# Designing a nanobody against a melon phloem protein

The target was Protein PHLOEM PROTEIN 2-LIKE A1-like, from Cucumis melo.

Target sequence: MAMFKEITWLEAHGKIRQHMLSSTLTYDVLFELLIKPYVTGFIKPTTFALTFPKAAKVVIKENLESRPRSIWFTIKVGEIKVEDKHDCDSDKEYEFSMYNHSEDRKSGLIFKGIHIRPKQPSYGSSS

Starting nanobody, numbered sequentially along the chain: QVQLQESGGGLVQSGGSLRLSCAASRNISILRLVGWYRQAPGNQRELVASIHSSGETTYVDSVKGRFTISRDIAENTVYLQMNSLNPEDTAVYYCKGGRSTFFSQKEYWGKGTQVTVSS

Modelled complex:
């Protein structure tokens, strides 16, 4: 968990290696956040990104100052499904990032972490 | 502990070009974002351009089309190519590097290099 205080170039990022994931599952990738009542500096959208091993990227932009205060919420940035069963032991990496590089001084965001969560099974569908 | 050192500043006539360099004391790839700021006398320091580790770049409107930021990982250096300079570009230019991890944020500043554009 990280609390951001008085910083302009806000960024949190992490990686997961492909071998940590099951090739039989699809995973949701979610950022968990809380916005304090005194939040400031997030007038410009905050970017959430998921980067795949082949450099493909999913990007979502959110206006965090418009979010409800004092409750935990999640931002789903994308999904991971390991498609190459021959490379399931590969050391390929997925990268996740949340960033806001505007010059506004930022306060009042709490970042709990990233959840990489098996997508709920749906009987009768593949995956 | 990352140290940033700017070079390449100087005096140039209006319409001219300069290339600024920001050399890092450690592997520059550990910096998620590197940017150039400038400060003219009596003004606040302002962002000019930035480059993210993904290759994504940003520019302030007043320099778009004239300035190009780039990164050379092998040389541990970020460059700012400054073309079509005008007197309003006169300032001390600073390099800023942002190192971030999952739970940590650190920012590093260079000492600055003077750019002076004469009429």
């Amino acid at each position: 968990m990280a609390m951001f205080k008085e910083i302009t170039w806000l960024e949190a990022h992490g990686k997961i290696r492909q071998h940590m994931l099951s090739s039989t599952l699809t995973y949701d990738v979610l950022f968990e956040l809380l916005i304090k009542p005194y939040v400031t500096g997030f007038i410009k959208p905050t970017t959430f990104a998921l980067t795949f091993p082949k450099a493909a990227k999913v990007v979502i932009k959110e206006n965090l100052e418009s979010r409800p205060r004092s409750i935990w919420f999640t931002i789903k940035v994308g999904e991971i499904k390991v498609e190459d069963k021959h490379d399931c032991d590969s050391d390929k990496e997925y990268e996740f990032s949340m960033y806001n590089h505007s010059e506004d001084r930022k306060s009042g965001l709490i970042f709990k972490g990233i959840h990489i969560r098996p997508k709920q099974p749906s009987y009768g569908s593949s995956s | 502990q990352v140290q940033l050192q700017e070079s390449g500043g100087g005096l140039v006539q209006s319409g001219g070009s300069l290339r600024l360099s920001c050399a890092a004391s450690r592997n520059i790839s550990i910096l998620r974002l590197v940017g150039w700021y400038r400060q003219a006398p009596g003004n606040q320091r302002e962002l000019v351009a930035s480059i993210h580790s993904s290759g994504e770049t940003t520019y302030v409107d007043s320099v778009k089309g004239r300035f190009t930021i780039s990164r050379d990982i092998a040389e541990n250096t970020v460059y700012l190519q400054m073309n079509s300079l005008n007197p309003e570009d006169t300032a001390v230019y600073y390099c800023k590097g942002g190192r971030s991890t999952f739970f940590s944020q650190k920012e590093y500043w260079g000492k600055g290099t003077q750019v002076t554009v004469s009429s």

Every structure and binding outcome here was predicted by computation rather than measured.

## Trial 1: S100G/F103Y

Our model suggested that S100G/F103Y left recognition of the target about the same. In CDR3, Gly100 gave up the serine's packing against target Glu11, while Tyr103 settled against target Met1, which the phenylalanine had only grazed. Binder Phe102 also reached target Phe96, and binder Glu107 gained a hydrogen bond to target Thr8. Gains and losses may have cancelled, and the starting design remained the incumbent.

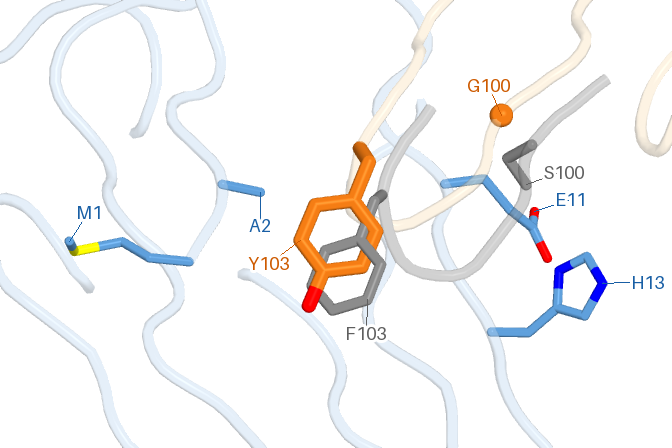
S100G/F103Y, with old side chains in gray, new ones in orange, and target Met1, Ala2, Glu11 and His13 in blue. Each close-up shows one of several predicted models, with close polar atoms joined by dashes; the text follows the consensus of the predictions, so the two can differ.

## Trial 2: K96T

The predicted interface after K96T was plausibly far less stable. Lys96 in CDR3 had hydrogen-bonded to target Thr8 and lain against target Trp9, whereas the variant could not be placed reliably. A short, branched threonine probably lacked the reach for either job.

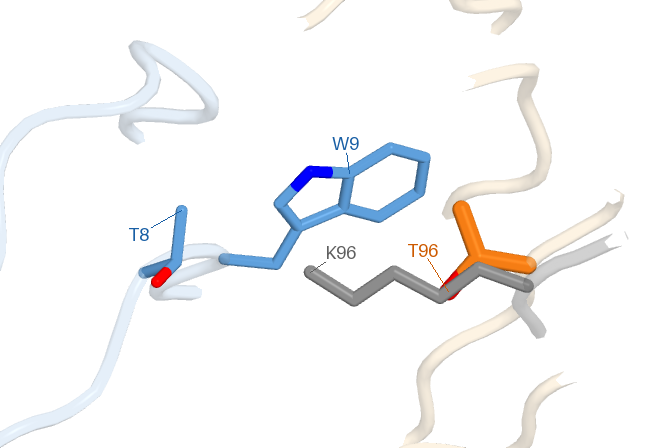
K96T beside target Thr8 and Trp9.

## Trial 3: G97V/F103L

We evaluated G97V/F103L, and this binder was predicted to bind more weakly than the incumbent. In CDR3, Gly97 had only brushed target Trp9, and Phe103 target Met1, so lost contacts hardly explained why no convincing pose emerged. Valine may have strained a backbone suited to glycine, but neither change was isolated.

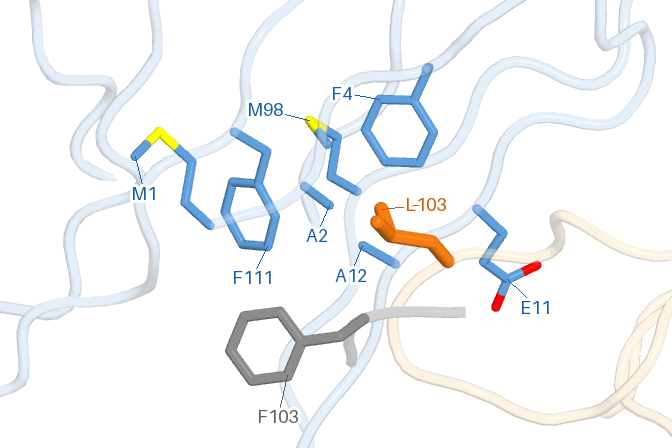
F103L laid onto the earlier design's pose, near target Met1, Ala2, Phe4 and Phe111.

## Trial 4: L33W/G97H

Against the incumbent, the computed binding outcome for L33W/G97H was a large loss. Leu33 in CDR1 had rested against target Trp9 and His101, with binder Gly97 at the edge of the same tryptophan. The variant had no dependable binding mode, and either new ring could have crowded that spot.

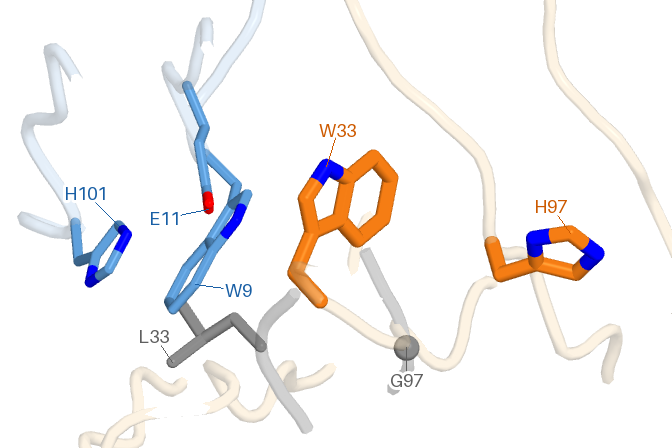
L33W/G97H with target Trp9, Glu11 and His101.

## Trial 5: F103M

Modelling suggested that F103M made little difference to recognition. The flexible methionine packed against target Met1 more closely than the phenylalanine had, and His52 in CDR2 gained packing with target Glu11. These contacts apparently added little, and the change was not kept.

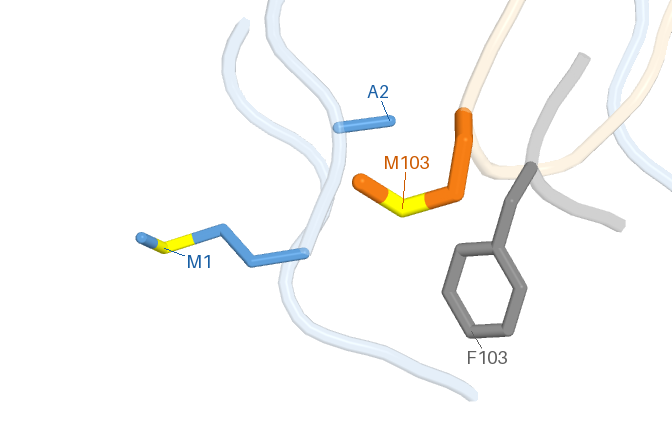
F103M beside target Met1 and Ala2.

## Trial 6: G98S

After G98S, the modelled interface was plausibly about as stable as before. Gly98 in CDR3 had scarcely reached target Trp9, and serine now leaned on it. There seemed to be room for a small side chain but no clear reward, so the incumbent stood.

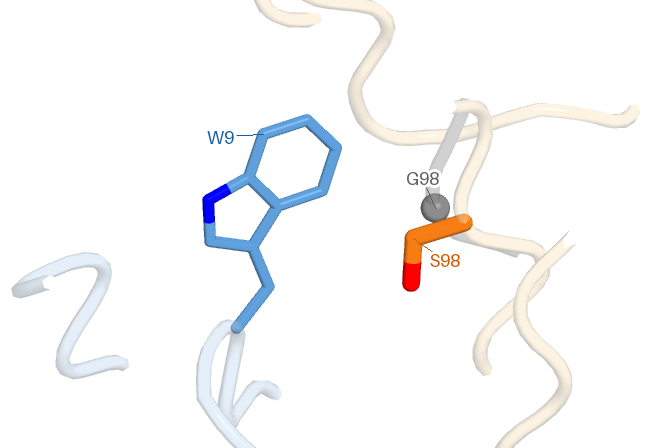
G98S next to target Trp9.

## Trial 7: L33Y

The L33Y binder was predicted to bind far more weakly than the incumbent. Where leucine had fitted against target Trp9 and His101, tyrosine left the nanobody without a credible pose. This single change suggested that a broad, rigid ring suited the site poorly, as may also have been true of tryptophan in trial 4.

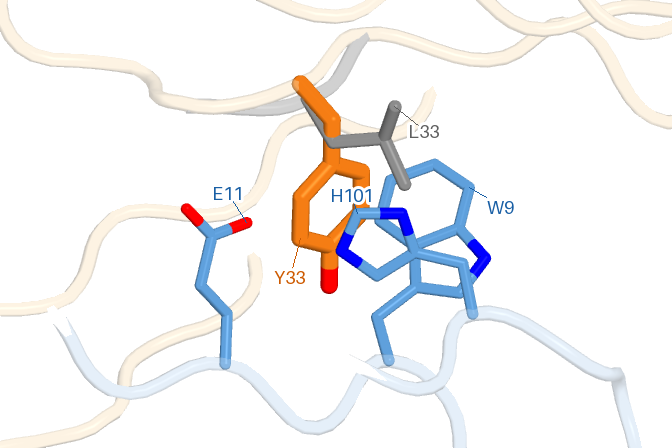
L33Y laid onto the earlier design's pose, with target Trp9, Glu11 and His101.

## Trial 8: S100F

For S100F, the predicted binding outcome was a large gain over the incumbent. Serine had packed only against target Glu11; phenylalanine kept that contact and extended to target Trp9. Its ring probably buried more of the indole and of the glutamate's aliphatic stem, surfaces that a small polar residue would cover poorly. This design became the incumbent.

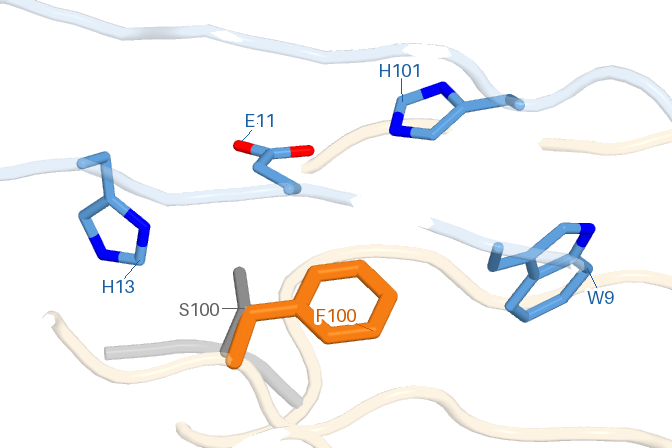
S100F among target Trp9, Glu11, His13 and His101.

## Trial 9: R32S/F102Y

Our model suggested that R32S/F102Y severely hindered recognition. Arg32 in CDR1 had formed salt bridges with target Glu11 and Glu95 and packed against Glu11 and His13; serine merely skimmed His13. In CDR3, Tyr102 retained packing with target Phe96 and Phe111, lost it with Gly113, and hydrogen-bonded to the backbone of Ile114. The missing salt bridges seemed the likelier cause, though this pair could not establish that.

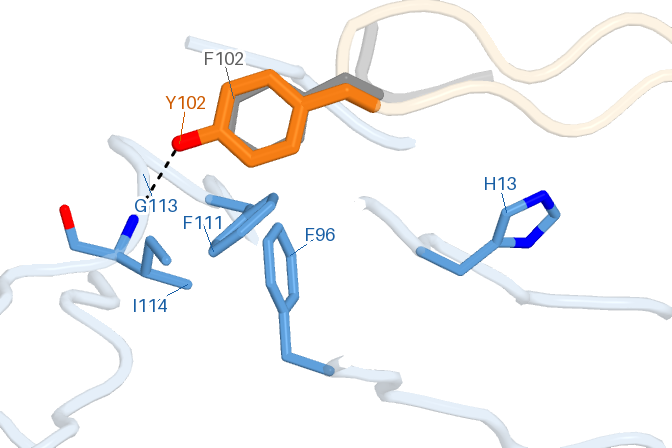
F102Y with target His13, Phe96, Phe111, Gly113 and Ile114.

## Trial 10: L33K/F103Y

With L33K/F103Y, the computed interface was plausibly more stable. Lys33 packed against target Trp9 and His101 as leucine had, presumably through its slender, flexible chain. Binder Phe103 had rested on target Ala2, whereas Tyr103 also covered target Met1 and Phe111 and hydrogen-bonded to the backbone of Lys112.

Elsewhere, binder Arg32 gained a hydrogen bond to target His13 but lost its salt bridge to Glu95, and binder Glu107 bonded to the backbone of target Thr8. Both changes were carried forward, their separate contributions unresolved.

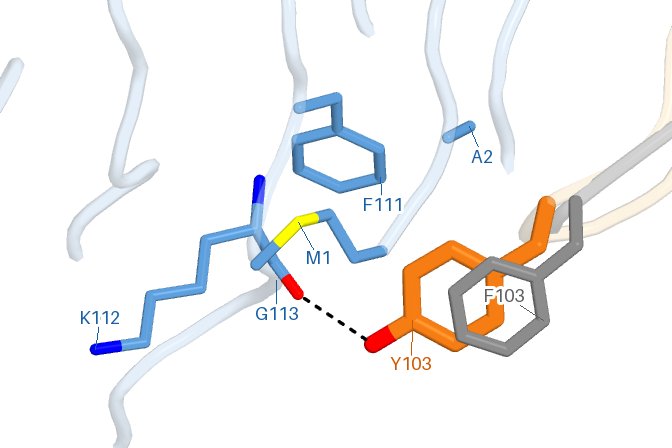
F103Y with target Met1, Ala2, Phe111, Lys112 and Gly113.

## Trial 11: F102Y

Evaluated alone, F102Y was predicted to bind more strongly than the incumbent. The ring stayed against target Phe96, Phe111 and Ile114, lost its packing with Gly113, and added a hydrogen bond to the Ile114 backbone, presumably through the hydroxyl. The main chain of binder Phe100, Thr101 and Tyr102 also hydrogen-bonded to target His13, suggesting a better-seated loop. The change was kept, and it pointed to R32S as the liability in trial 9.

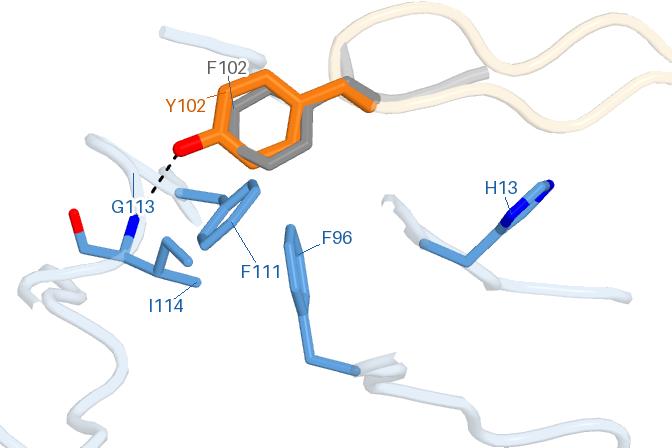
F102Y among target His13, Phe96, Phe111, Gly113 and Ile114.

## Trial 12: K96F

Relative to the incumbent, K96F brought a large loss in predicted binding. The lysine's contacts with target Thr8 and Trp9 disappeared, and the nanobody adopted a different pose, with Phe96 against target His19. Hydrophobic bulk apparently could not replace a flexible chain ending in a hydrogen-bond donor.

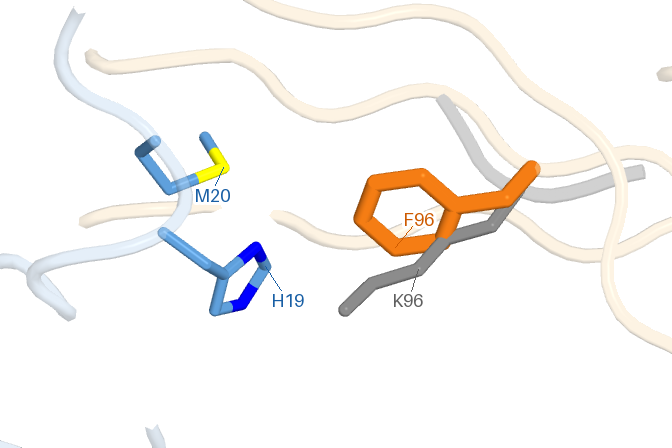
K96F with target His19 and Met20, the old binder laid onto the new pose.

## Trial 13: K96E

The model suggested that K96E greatly impaired recognition. No trustworthy pose remained once the lysine facing target Thr8 and Trp9 was gone. Glutamate reversed the charge and offered no donor. Taken with threonine and phenylalanine, it implied a need for lysine's combination of length and a positive, hydrogen-bonding tip.

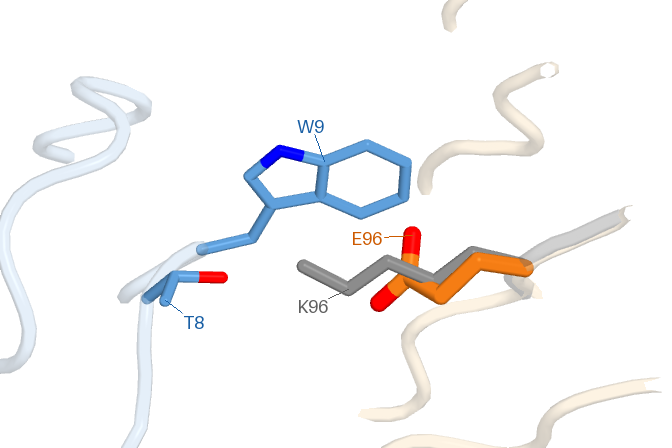
K96E laid onto the earlier design's pose, beside target Thr8 and Trp9.

## Trial 14: R32I

The modelled interface after R32I was plausibly much less stable. In the incumbent, Arg32 again bridged both target Glu11 and Glu95. Isoleucine preserved packing against target His13 but engaged neither carboxylate. As with serine, the likely cost was the removal of a positive charge from an acidic patch.

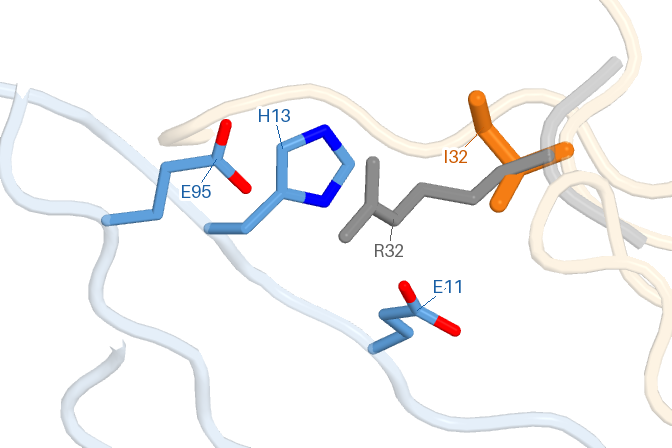
R32I with target Glu11, His13 and Glu95.

## Trial 15: G98L/Y102L

We evaluated G98L/Y102L, and its expected binding was far weaker than the incumbent's. Binder Tyr102 had lain against target Phe96, Phe111 and Ile114 and bonded to the backbones of His13 and Ile114, while binder Gly98 had just grazed target Trp9. The variant's placement was uncertain. Losing the phenol, crowding the tryptophan, or both could have been responsible.

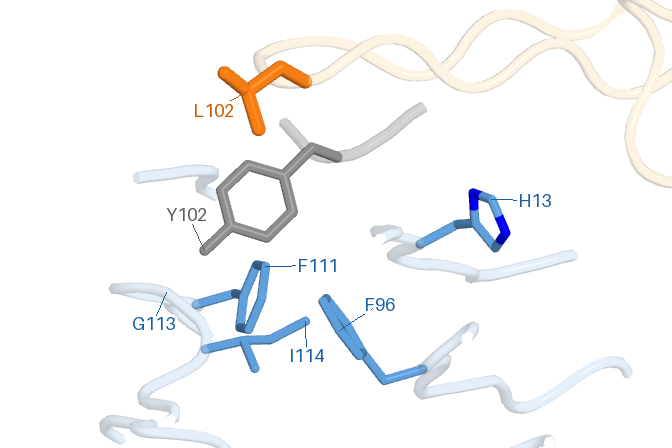
Y102L with target His13, Phe96, Phe111, Gly113 and Ile114.

## Trial 16: T101S/Y103I

The computed binding outcome for T101S/Y103I was a loss against the incumbent. Ser101 lacked the threonine's main-chain hydrogen bond to target His13. Ile103 barely reached target Met1 and Ala2, giving up Phe111 and the bond to Lys112. Binder Phe100 also lost its bond to target His13, and binder Glu107 its bond to the target Thr8 backbone, so one or both changes probably loosened CDR3.

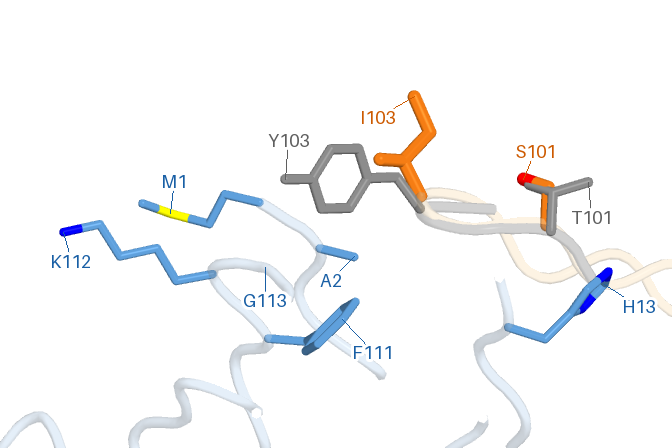
T101S/Y103I near target Met1, Ala2, His13, Phe111 and Lys112.

## Trial 17: Y102F/Y103F

Our model suggested that Y102F/Y103F sharply reduced recognition. Both rings kept most of their packing around target Phe111, but the hydrogen bonds from these positions to the backbones of target His13, Lys112 and Ile114 vanished. Since only the hydroxyls had been removed, polar anchoring appeared to matter well beyond aromatic contact alone.

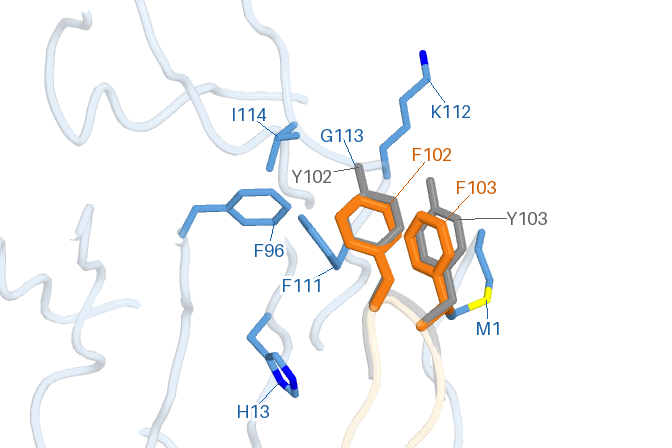
Y102F/Y103F with target Met1, His13, Phe96, Phe111, Lys112 and Ile114.

## Trial 18: K33Y

After K33Y, the predicted interface was plausibly far less stable. Lysine had lain along target Trp9 and His101, and the tyrosine variant found no reliable pose. This echoed trial 7 and suggested that even the improved CDR3 could not compensate for a bulky ring here.

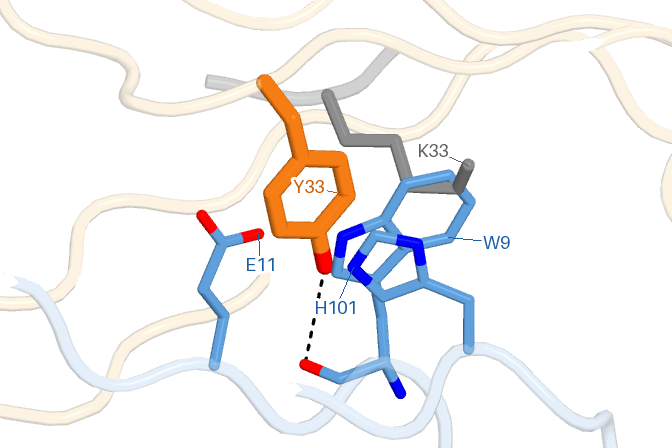
K33Y beside target Trp9, Glu11 and His101.

## The final design and what the target wants

The best design was the incumbent from trial 11, carrying L33K/S100F/F102Y/F103Y. It was predicted to bind far better than the starting nanobody, with a confidently modelled interface.

Final sequence: QVQLQESGGGLVQSGGSLRLSCAASRNISILRKVGWYRQAPGNQRELVASIHSSGETTYVDSVKGRFTISRDIAENTVYLQMNSLNPEDTAVYYCKGGRFTYYSQKEYWGKGTQVTVSS

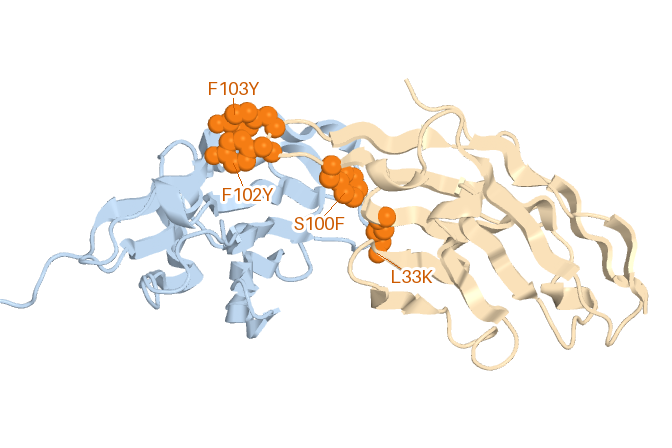
The final complex, with the target pale blue, the binder pale orange and the changed side chains as orange spheres.

The predictions favored two positive anchors on the binder: Arg32 for target Glu11 and Glu95, and Lys96 for target Thr8 and Trp9. They also favored an aromatic CDR3, with Phe100 against target Trp9 and Glu11, and with Tyr102 and Tyr103 packing around target Phe111 while hydrogen-bonding to the nearby backbone. Binder position 33 suited a nonaromatic chain, leucine or lysine. Framework Tyr37 and Leu47, CDR2 His52, and CDR3 Gln105 and Glu107 completed the interface but were never varied.

The predictions argued against replacing either anchor, placing a large ring at binder position 33, or stripping the hydroxyls from the paired tyrosines. Bulky replacements for binder Gly97 and Gly98 also looked unfavorable, although these were only tried alongside other changes.